User: The target is an EexN family lipoprotein from Enterobacteriaceae.

Target sequence: MKKNIIIVAFISLIGASGCDDKIYDVSYYKDHKEQAIETIKQCKDGSIKDENCKNAKAAIKELNSEKLFKDTLK

Starting nanobody, numbered sequentially: QWQLVESGGGLVQAGGSLRLSCTASGFPVSSVLIGWYRQTAGNEREWVALISVTGGTNYADSVKGRFTISRDNAKNTVYLQMNSLKPEDTAVYYCAALDVDQGPRLHWGQGTPVTVSS

The two are predicted to dock like this:
């Protein structure tokens, strides 16, 4: 049972109570860039303070590095 | 003194397989984004595959399902397994590592030539 994965997860973006917390890993956030950006925003305003903050930031950093690799020649 | 040395290139018939190796010195392969480019005669270098610091991989559409990039941290080596090779895969293959600490740039190996005959 995914105690940290519930339908309320995206509904609770506004509210901070009553939801099972789900920790998404870096690979998840790389595949869900919009959610990663929103998570980082929530971390900045204090709505989220768990490992999702670190993982979402790492995913965006990694996507940016992949873009740099493909865009950089010589 | 970042260095990359490719090996494993050669002549192979269409439908065959080759495994390229890229051995790094001066840095751990696990600390940087690293990947492969290739260059055909008269053309610019073309991105082929990458492996990220976290181990995530990505491929150009032309090689998806046929090529696999992997990393062996103990040997400080990145591999490109190339299966179901086509004459269009004929190129010089270059290993590249992304250095972001000194400004974004790629460090290149010398290249290893691959020829796929019909």
């Amino acid at each position: 049972m995914k105690k940290n994965i519930i339908i309320v997860a995206f509904i609770s973006l506004i509210g901070a109570s009553g939801c099972d917390d789900k920790i998404y890993d870096v690979s998840y956030y790389k595949d869900h860039k919009e959610q990663a950006i929103e998570t980082i925003k929530q971390c900045k305003d204090g709505s989220i303070k768990d490992e999702n903050c670190k993982n979402a930031k790492a995913a965006i950093k990694e996507l940016n590095s992949e873009k740099l690799f493909k865009d950089t020649l010589k | 003194q970042w260095q990359l040395v490719e090996s494993g290139g050669g002549l192979v018939q269409a439908g065959g397989s080759l495994r390229l190796s890229c051995t790094a010195s001066g840095f751990p392969v696990s600390s940087v984004l690293i990947g492969w480019y290739r260059q055909t005669a008269g053309n610019e270098r073309e991105w082929v595959a990458l492996i990220s610091v976290t181990g995530g991989t990505n491929y150009a559409d032309s090689v998806k399902g046929r090529f696999t990039i992997s990393r062996d941290n103990a040997k400080n080596t990145v591999y490109l397994q190339m299966n179901s090779l086509k004459p269009e895969d004929t190129a010089v293959y270059y290993c590249a590592a992304l250095d972001v600490d000194q400004g974004p740039r790629l460090h290149w190996g010398q290249g290893t030539p691959v020829t796929v005959s019909s």

Advisor: All structures and binding outcomes here are computed rather than measured.

User: The binder's Pro104, in CDR3, rests against target Leu68. Tell me whether Pro104 to Val affects binding.

Advisor: It doesn't appear to in the predictions. Valine also reaches Leu68, so either small nonpolar residue seems adequate. The starting design remains the current lead.

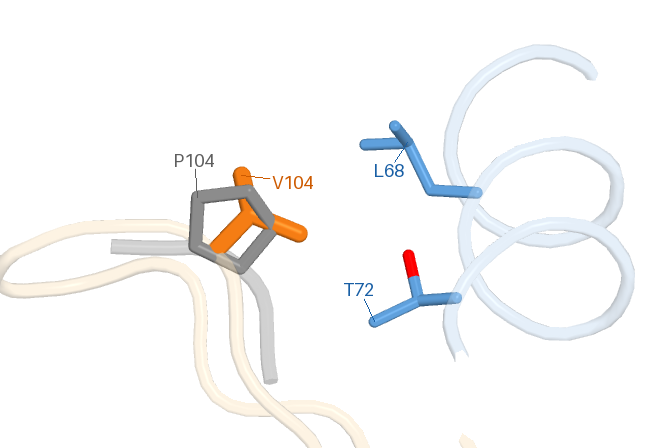
Pro104 to Val near Leu68 and Thr72, with the old side chain gray, the new one orange and target residues blue. Throughout, dashed lines are the polar contacts of just the one model drawn; the text counts only contacts that most of the models share.

User: Ser52, in CDR2, hydrogen-bonds to target Glu62. Would Ser52 to Thr bind any differently?

Advisor: Yes, more strongly, as modelled. Threonine keeps that bond and also touches target Glu66, which gains a hydrogen bond from binder Asn58. The added methyl probably improves packing without sacrificing the hydroxyl. This mutant becomes the current lead.

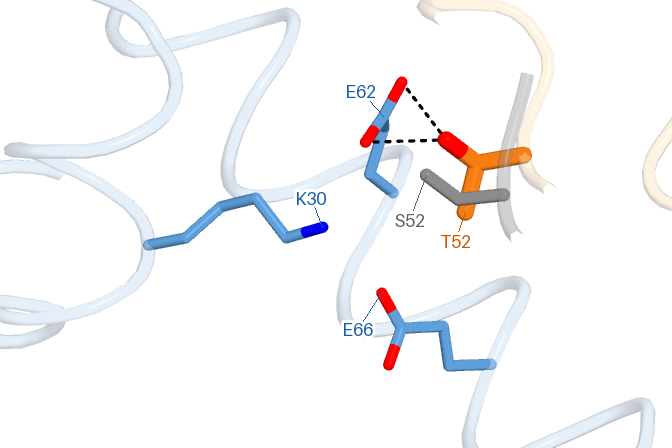
Ser52 to Thr near target Lys30, Glu62 and Glu66.

User: Ala96, in CDR3, touches target Phe69. Might Ala96 to Ser bind more poorly?

Advisor: No; predicted binding is similar. Serine still meets the ring, probably because it is nearly as small, though binder Tyr37 loses its hydrogen bond to the target's Lys70 backbone. Alanine stays.

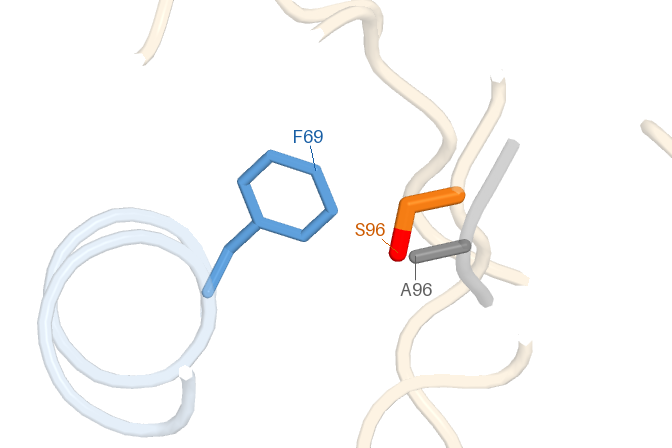
Ala96 to Ser beside target Phe69.

User: In the binder, Thr52 contacts target Glu62 and Glu66, Val53 grazes Glu62, Pro104 meets Leu68, and Leu106 covers Phe69 and Thr72. True or false: combining Thr52 to Arg, Val53 to Thr, Pro104 to Ala and Leu106 to Thr alters binding very little.

Advisor: False; predicted binding deteriorates sharply, and no reliable complex emerges. Arginine may crowd position 52, and Thr106 may cover Phe69 poorly, but no single change can be blamed.

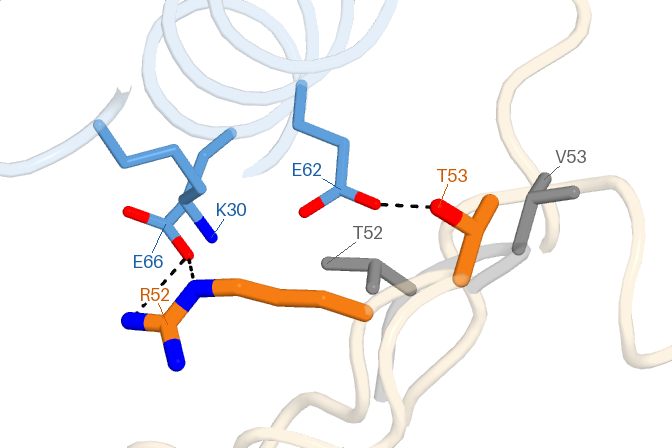
Thr52 to Arg and Val53 to Thr near target Lys30, Glu62 and Glu66.

User: CDR2's Leu50 touches target Glu66 and Phe69. In CDR3, Leu98 contacts target Ser65, Leu68 and Phe69, while Val100 brushes Leu68. Tell me whether Leu50 to Ile, Leu98 to Phe and Val100 to Ala together affect binding.

Advisor: They seem to: modelled binding weakens. Ile50 trades Glu66 for target Lys70, Phe98 misses Phe69, and Ala100 only skims Ser65. Binder Trp47, Asn58 and Pro104 lose their respective contacts with Phe69, Glu66 and Leu68. The bulkier ring may displace the binder, though its effect isn't isolated.

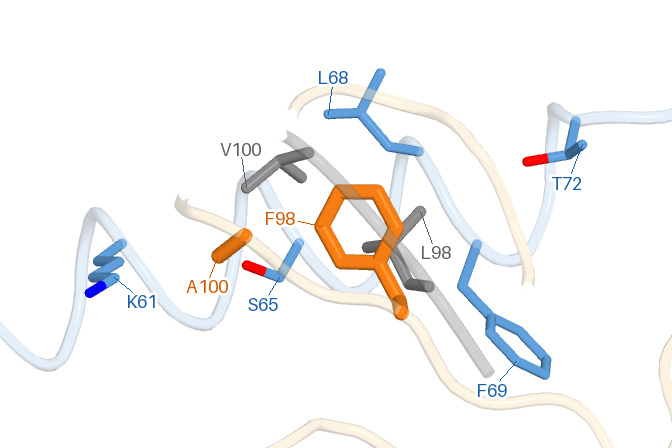
Leu98 to Phe and Val100 to Ala near target Ser65, Leu68 and Phe69.

User: Asn58, in CDR2, hydrogen-bonds to target Glu66. Would Asn58 to Gln bind differently from the current lead?

Advisor: No, essentially no differently in the predictions. The longer amide bonds to both Glu66 and target Lys70, but such bonds may do little more than replace those to water. Asparagine stays.

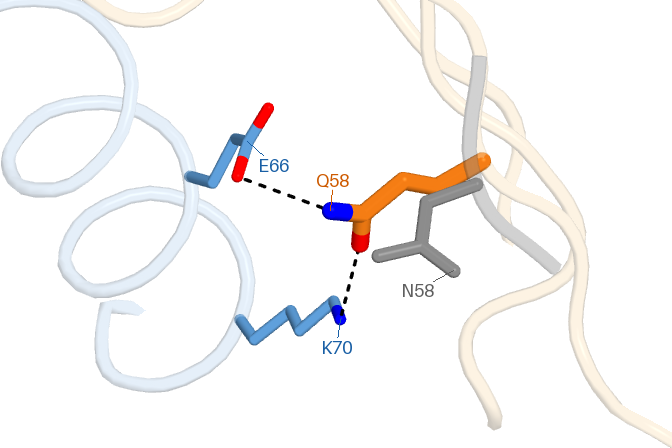
Asn58 to Gln near target Glu66 and Lys70.

User: Back at the binder's contact with target Leu68, might Pro104 to Ser bind more poorly?

Advisor: No; similar binding is expected. Serine also touches Leu68, suggesting that the proline ring isn't essential. The current lead stands.

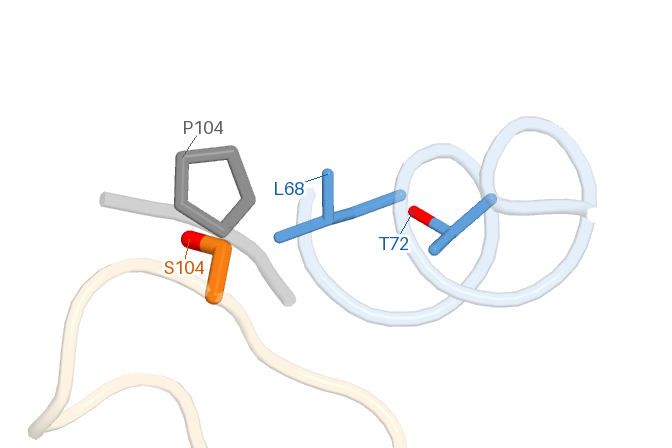
Pro104 to Ser near target Leu68 and Thr72.

User: In CDR2, Val53 grazes target Glu62, and Thr54 bonds to it through backbone and side chain. In CDR3, Leu98 meets target Ser65, Leu68 and Phe69, and Val100 brushes Leu68. True or false: Val53 to Pro, Thr54 to Ser, Leu98 to Asp and Val100 to Tyr together make little difference.

Advisor: False; predicted binding improves, and all four enter the current lead. Pro53 presses against Glu62, while Ser54 keeps both bonds and reaches target Val26. Asp98 hydrogen-bonds to Ser65, and Tyr100 lies against target Lys61.

Elsewhere, binder Leu50 gains contact with target Lys70, while binder Tyr37, Asn58 and Ala96 lose their respective links to Lys70, Glu66 and Phe69. Proline may steady the loop and tyrosine extend the interface, but credit belongs to the group.

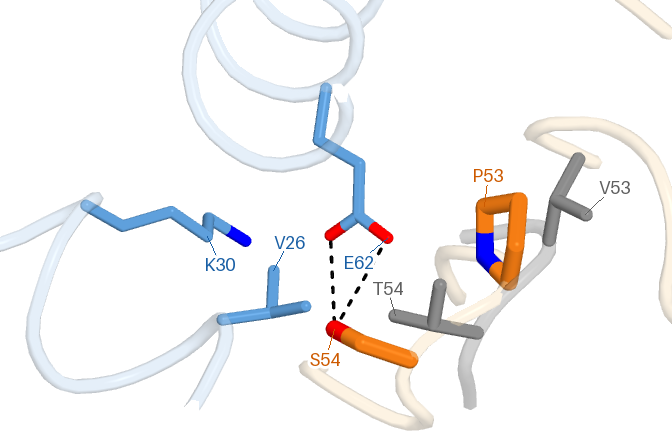
Thr54 to Ser and Val53 to Pro near target Val26, Lys30 and Glu62.

User: CDR1's Gly35 scarcely reaches target Phe69. Binder Leu50 contacts target Glu66, Phe69 and Lys70, Ser54 meets Val26 and Glu62, and Pro104 touches Leu68. Tell me whether combining Gly35 to Trp, Leu50 to Asp, Ser54 to Val and Pro104 to Ile affects binding.

Advisor: It seems to: predicted binding weakens greatly, with no dependable placement. Plausible causes include a crowded tryptophan, a charge buried against Phe69 and the lost hydroxyl at 54.

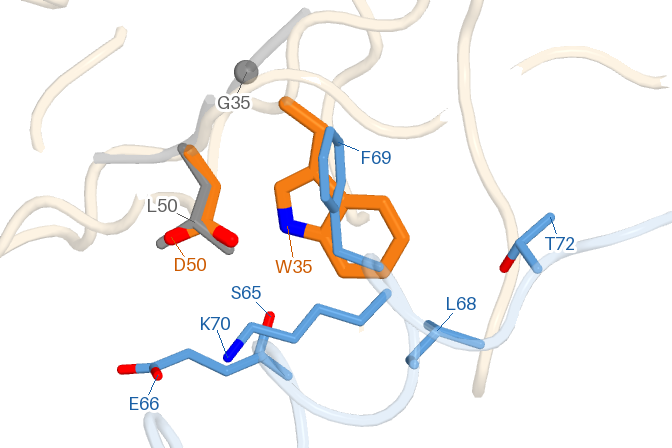
Leu50 to Asp and Gly35 to Trp, overlaid on the earlier design's pose near target Glu66, Phe69 and Lys70.

User: Binder Leu50 has those same contacts, Asp98 bonds to target Ser65, and CDR3's Gln102 makes no lasting contact. Would Leu50 to Ile, Asp98 to Leu and Gln102 to Pro together bind any differently?

Advisor: Yes, more strongly by prediction, making this the current lead. Ile50 keeps Phe69 and Lys70, Leu98 touches Ser65 and target Leu68, and Pro102 stays unengaged. Binder Ala96 regains Phe69, while Tyr100 adds contact with Leu68 and a hydrogen bond to Ser65. Better nonpolar packing along the helix is a likely reason, though the three changes can't be separated.

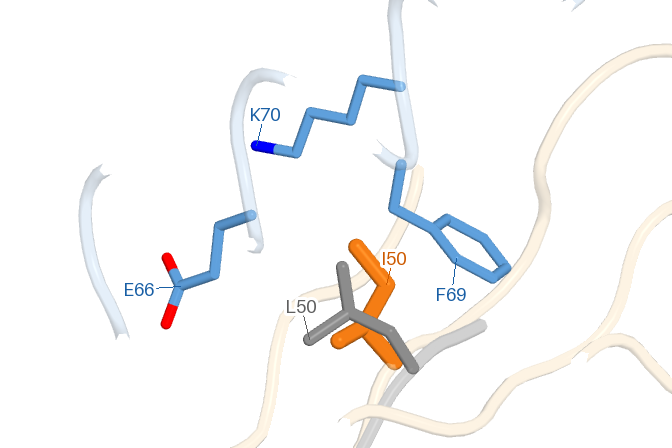
Leu50 to Ile near target Glu66, Phe69 and Lys70.

User: Binder Tyr100 now engages target Lys61, Ser65 and Leu68. Might Tyr100 to Asp bind more poorly?

Advisor: Yes, poorer binding is expected. Aspartate holds none of those contacts, and binder Trp47 loses target Phe69. A short carboxylate apparently cannot replace tyrosine's reach and broad ring.

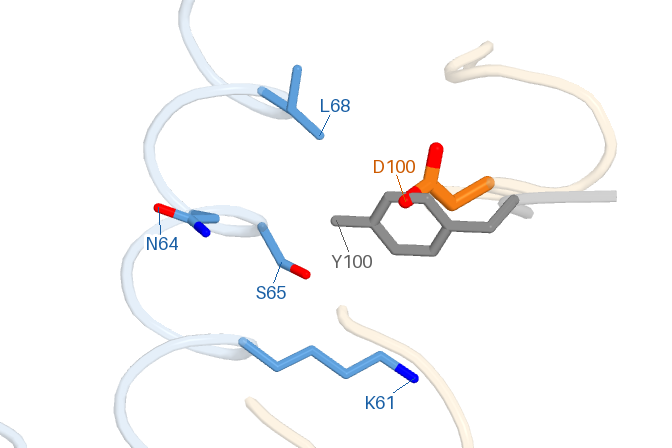
Tyr100 to Asp near target Lys61, Asn64, Ser65 and Leu68.

User: CDR1's Leu33 lies against target Ser65, Glu66 and Phe69. Binder Ile50 meets Phe69 and Lys70, and Ser54 meets Val26 and Glu62. True or false: Leu33 to Asp, Ile50 to Thr and Ser54 to Asp together alter binding very little.

Advisor: False; computed binding deteriorates severely, and the complex is too uncertain to read. The changes probably strip nonpolar cover from Phe69 and set negative charges beside the target's glutamates.

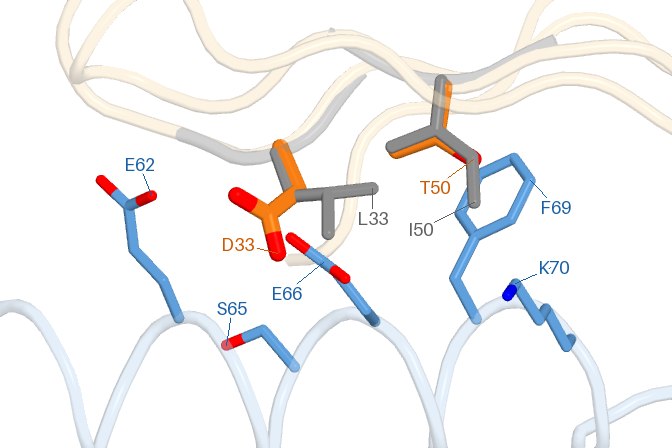
Leu33 to Asp and Ile50 to Thr, overlaid on the earlier design's pose near target Ser65, Glu66, Phe69 and Lys70.

User: Binder Pro53 rests on target Glu62. Tell me whether Pro53 to Lys affects binding.

Advisor: It seems to: predicted binding is far weaker. Despite its complementary charge, lysine finds no stable partner. Binder Ser54 loses target Val26, and Tyr100 loses target Lys61, suggesting that proline's shape helps seat the binder.

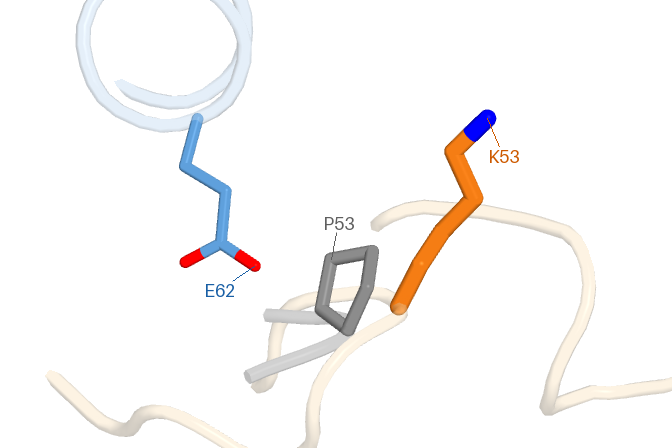
Pro53 to Lys beside target Glu62.

User: Binder Ser54 contacts target Val26 and Glu62, Leu98 meets Ser65 and Leu68, and Pro104 touches Leu68. Would Ser54 to Lys, Leu98 to Pro and Pro104 to Glu together bind any differently?

Advisor: Yes, much more weakly in the predictions, which give no trustworthy arrangement. Lysine may not fit serine's place, proline may distort CDR3, and glutamate may suit nonpolar Leu68 poorly.

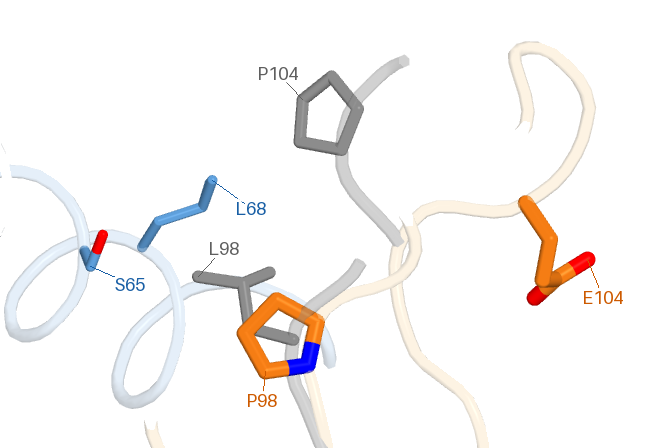
Leu98 to Pro and Pro104 to Glu, overlaid on the earlier design's pose near target Ser65 and Leu68.

User: In CDR2, Thr52 bonds to target Glu62 and touches Glu66, Pro53 rests on Glu62, and Gly56 grazes target Lys30. Might a mutant with Thr52 to Leu, Pro53 to Ser and Gly56 to Ser bind more poorly?

Advisor: Yes, far poorer binding is expected. Leu52 touches both glutamates without the hydrogen bond, and Ser53 disengages. Binder Ser54 loses target Val26 and its backbone bond to Glu62, while Tyr100 loses target Lys61. Ser56 does bond to Glu62, but that apparently cannot compensate.

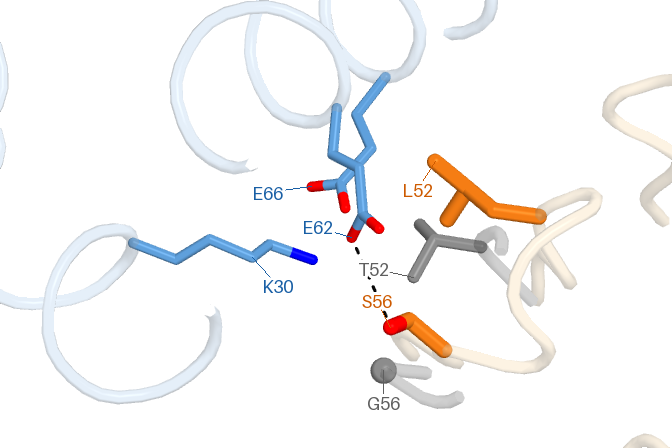
Thr52 to Leu and Gly56 to Ser near target Lys30, Glu62 and Glu66.

User: Binder Pro53 and Ser54 hold target Glu62, Ser54 also meets Val26, Gly56 skims Lys30, and Pro104 touches Leu68. True or false: Pro53 to Ile, Ser54 to Val, Gly56 to Arg and Pro104 to Asn together make little difference.

Advisor: False; predicted binding falls steeply, with no convincing complex. Losing proline's rigidity, serine's hydroxyl and glycine's compactness may undo CDR2's fit around Glu62.

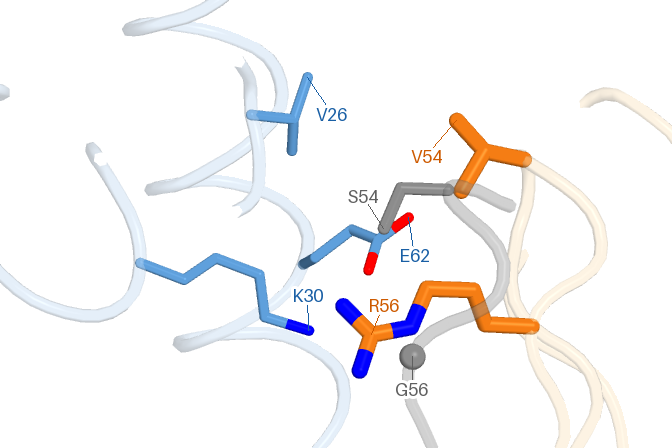
Ser54 to Val and Gly56 to Arg near target Val26, Lys30 and Glu62.

User: Which design ranks highest overall?

Advisor: The current lead, carrying Leu50 to Ile, Ser52 to Thr, Val53 to Pro, Thr54 to Ser, Val100 to Tyr and Gln102 to Pro. It is predicted to bind far better than the start, with moderate confidence in its interface.

Its sequence: QWQLVESGGGLVQAGGSLRLSCTASGFPVSSVLIGWYRQTAGNEREWVAIITPSGGTNYADSVKGRFTISRDNAKNTVYLQMNSLKPEDTAVYYCAALDYDPGPRLHWGQGTPVTVSS

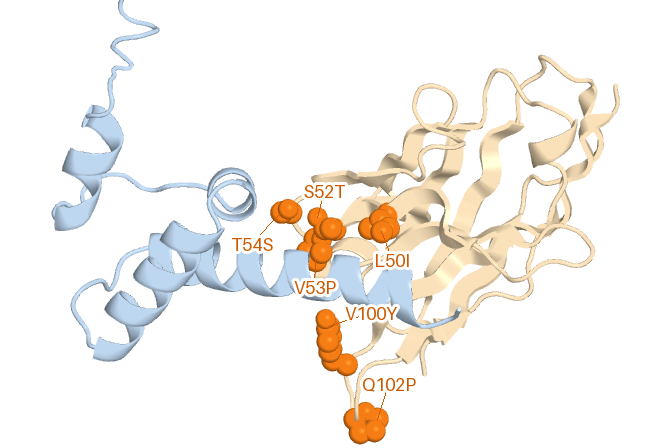
The final complex, with the target pale blue, the binder pale orange and side chains differing from the start as orange spheres.

User: What does this target want from a binder?

Advisor: The predictions favor nonpolar cover for the target helix around Leu68 and Phe69, supplied by binder Leu33, Tyr37, Trp47, Ile50, Ala96, Leu98 and Leu106. At target Glu62, they favor small hydrogen-bond donors flanking a proline: Thr52, Pro53 and Ser54. Binder position 100 suits a tyrosine spanning target Lys61, Ser65 and Leu68. Binder positions 58, 96 and 104 tolerate the modest single changes tried.

They argue against lysine at 53 and aspartate at 100. Less certainly, since these changes come in groups, they also disfavor bulky residues at 35, 52 and 54 and acidic ones at 33, 50 and 54.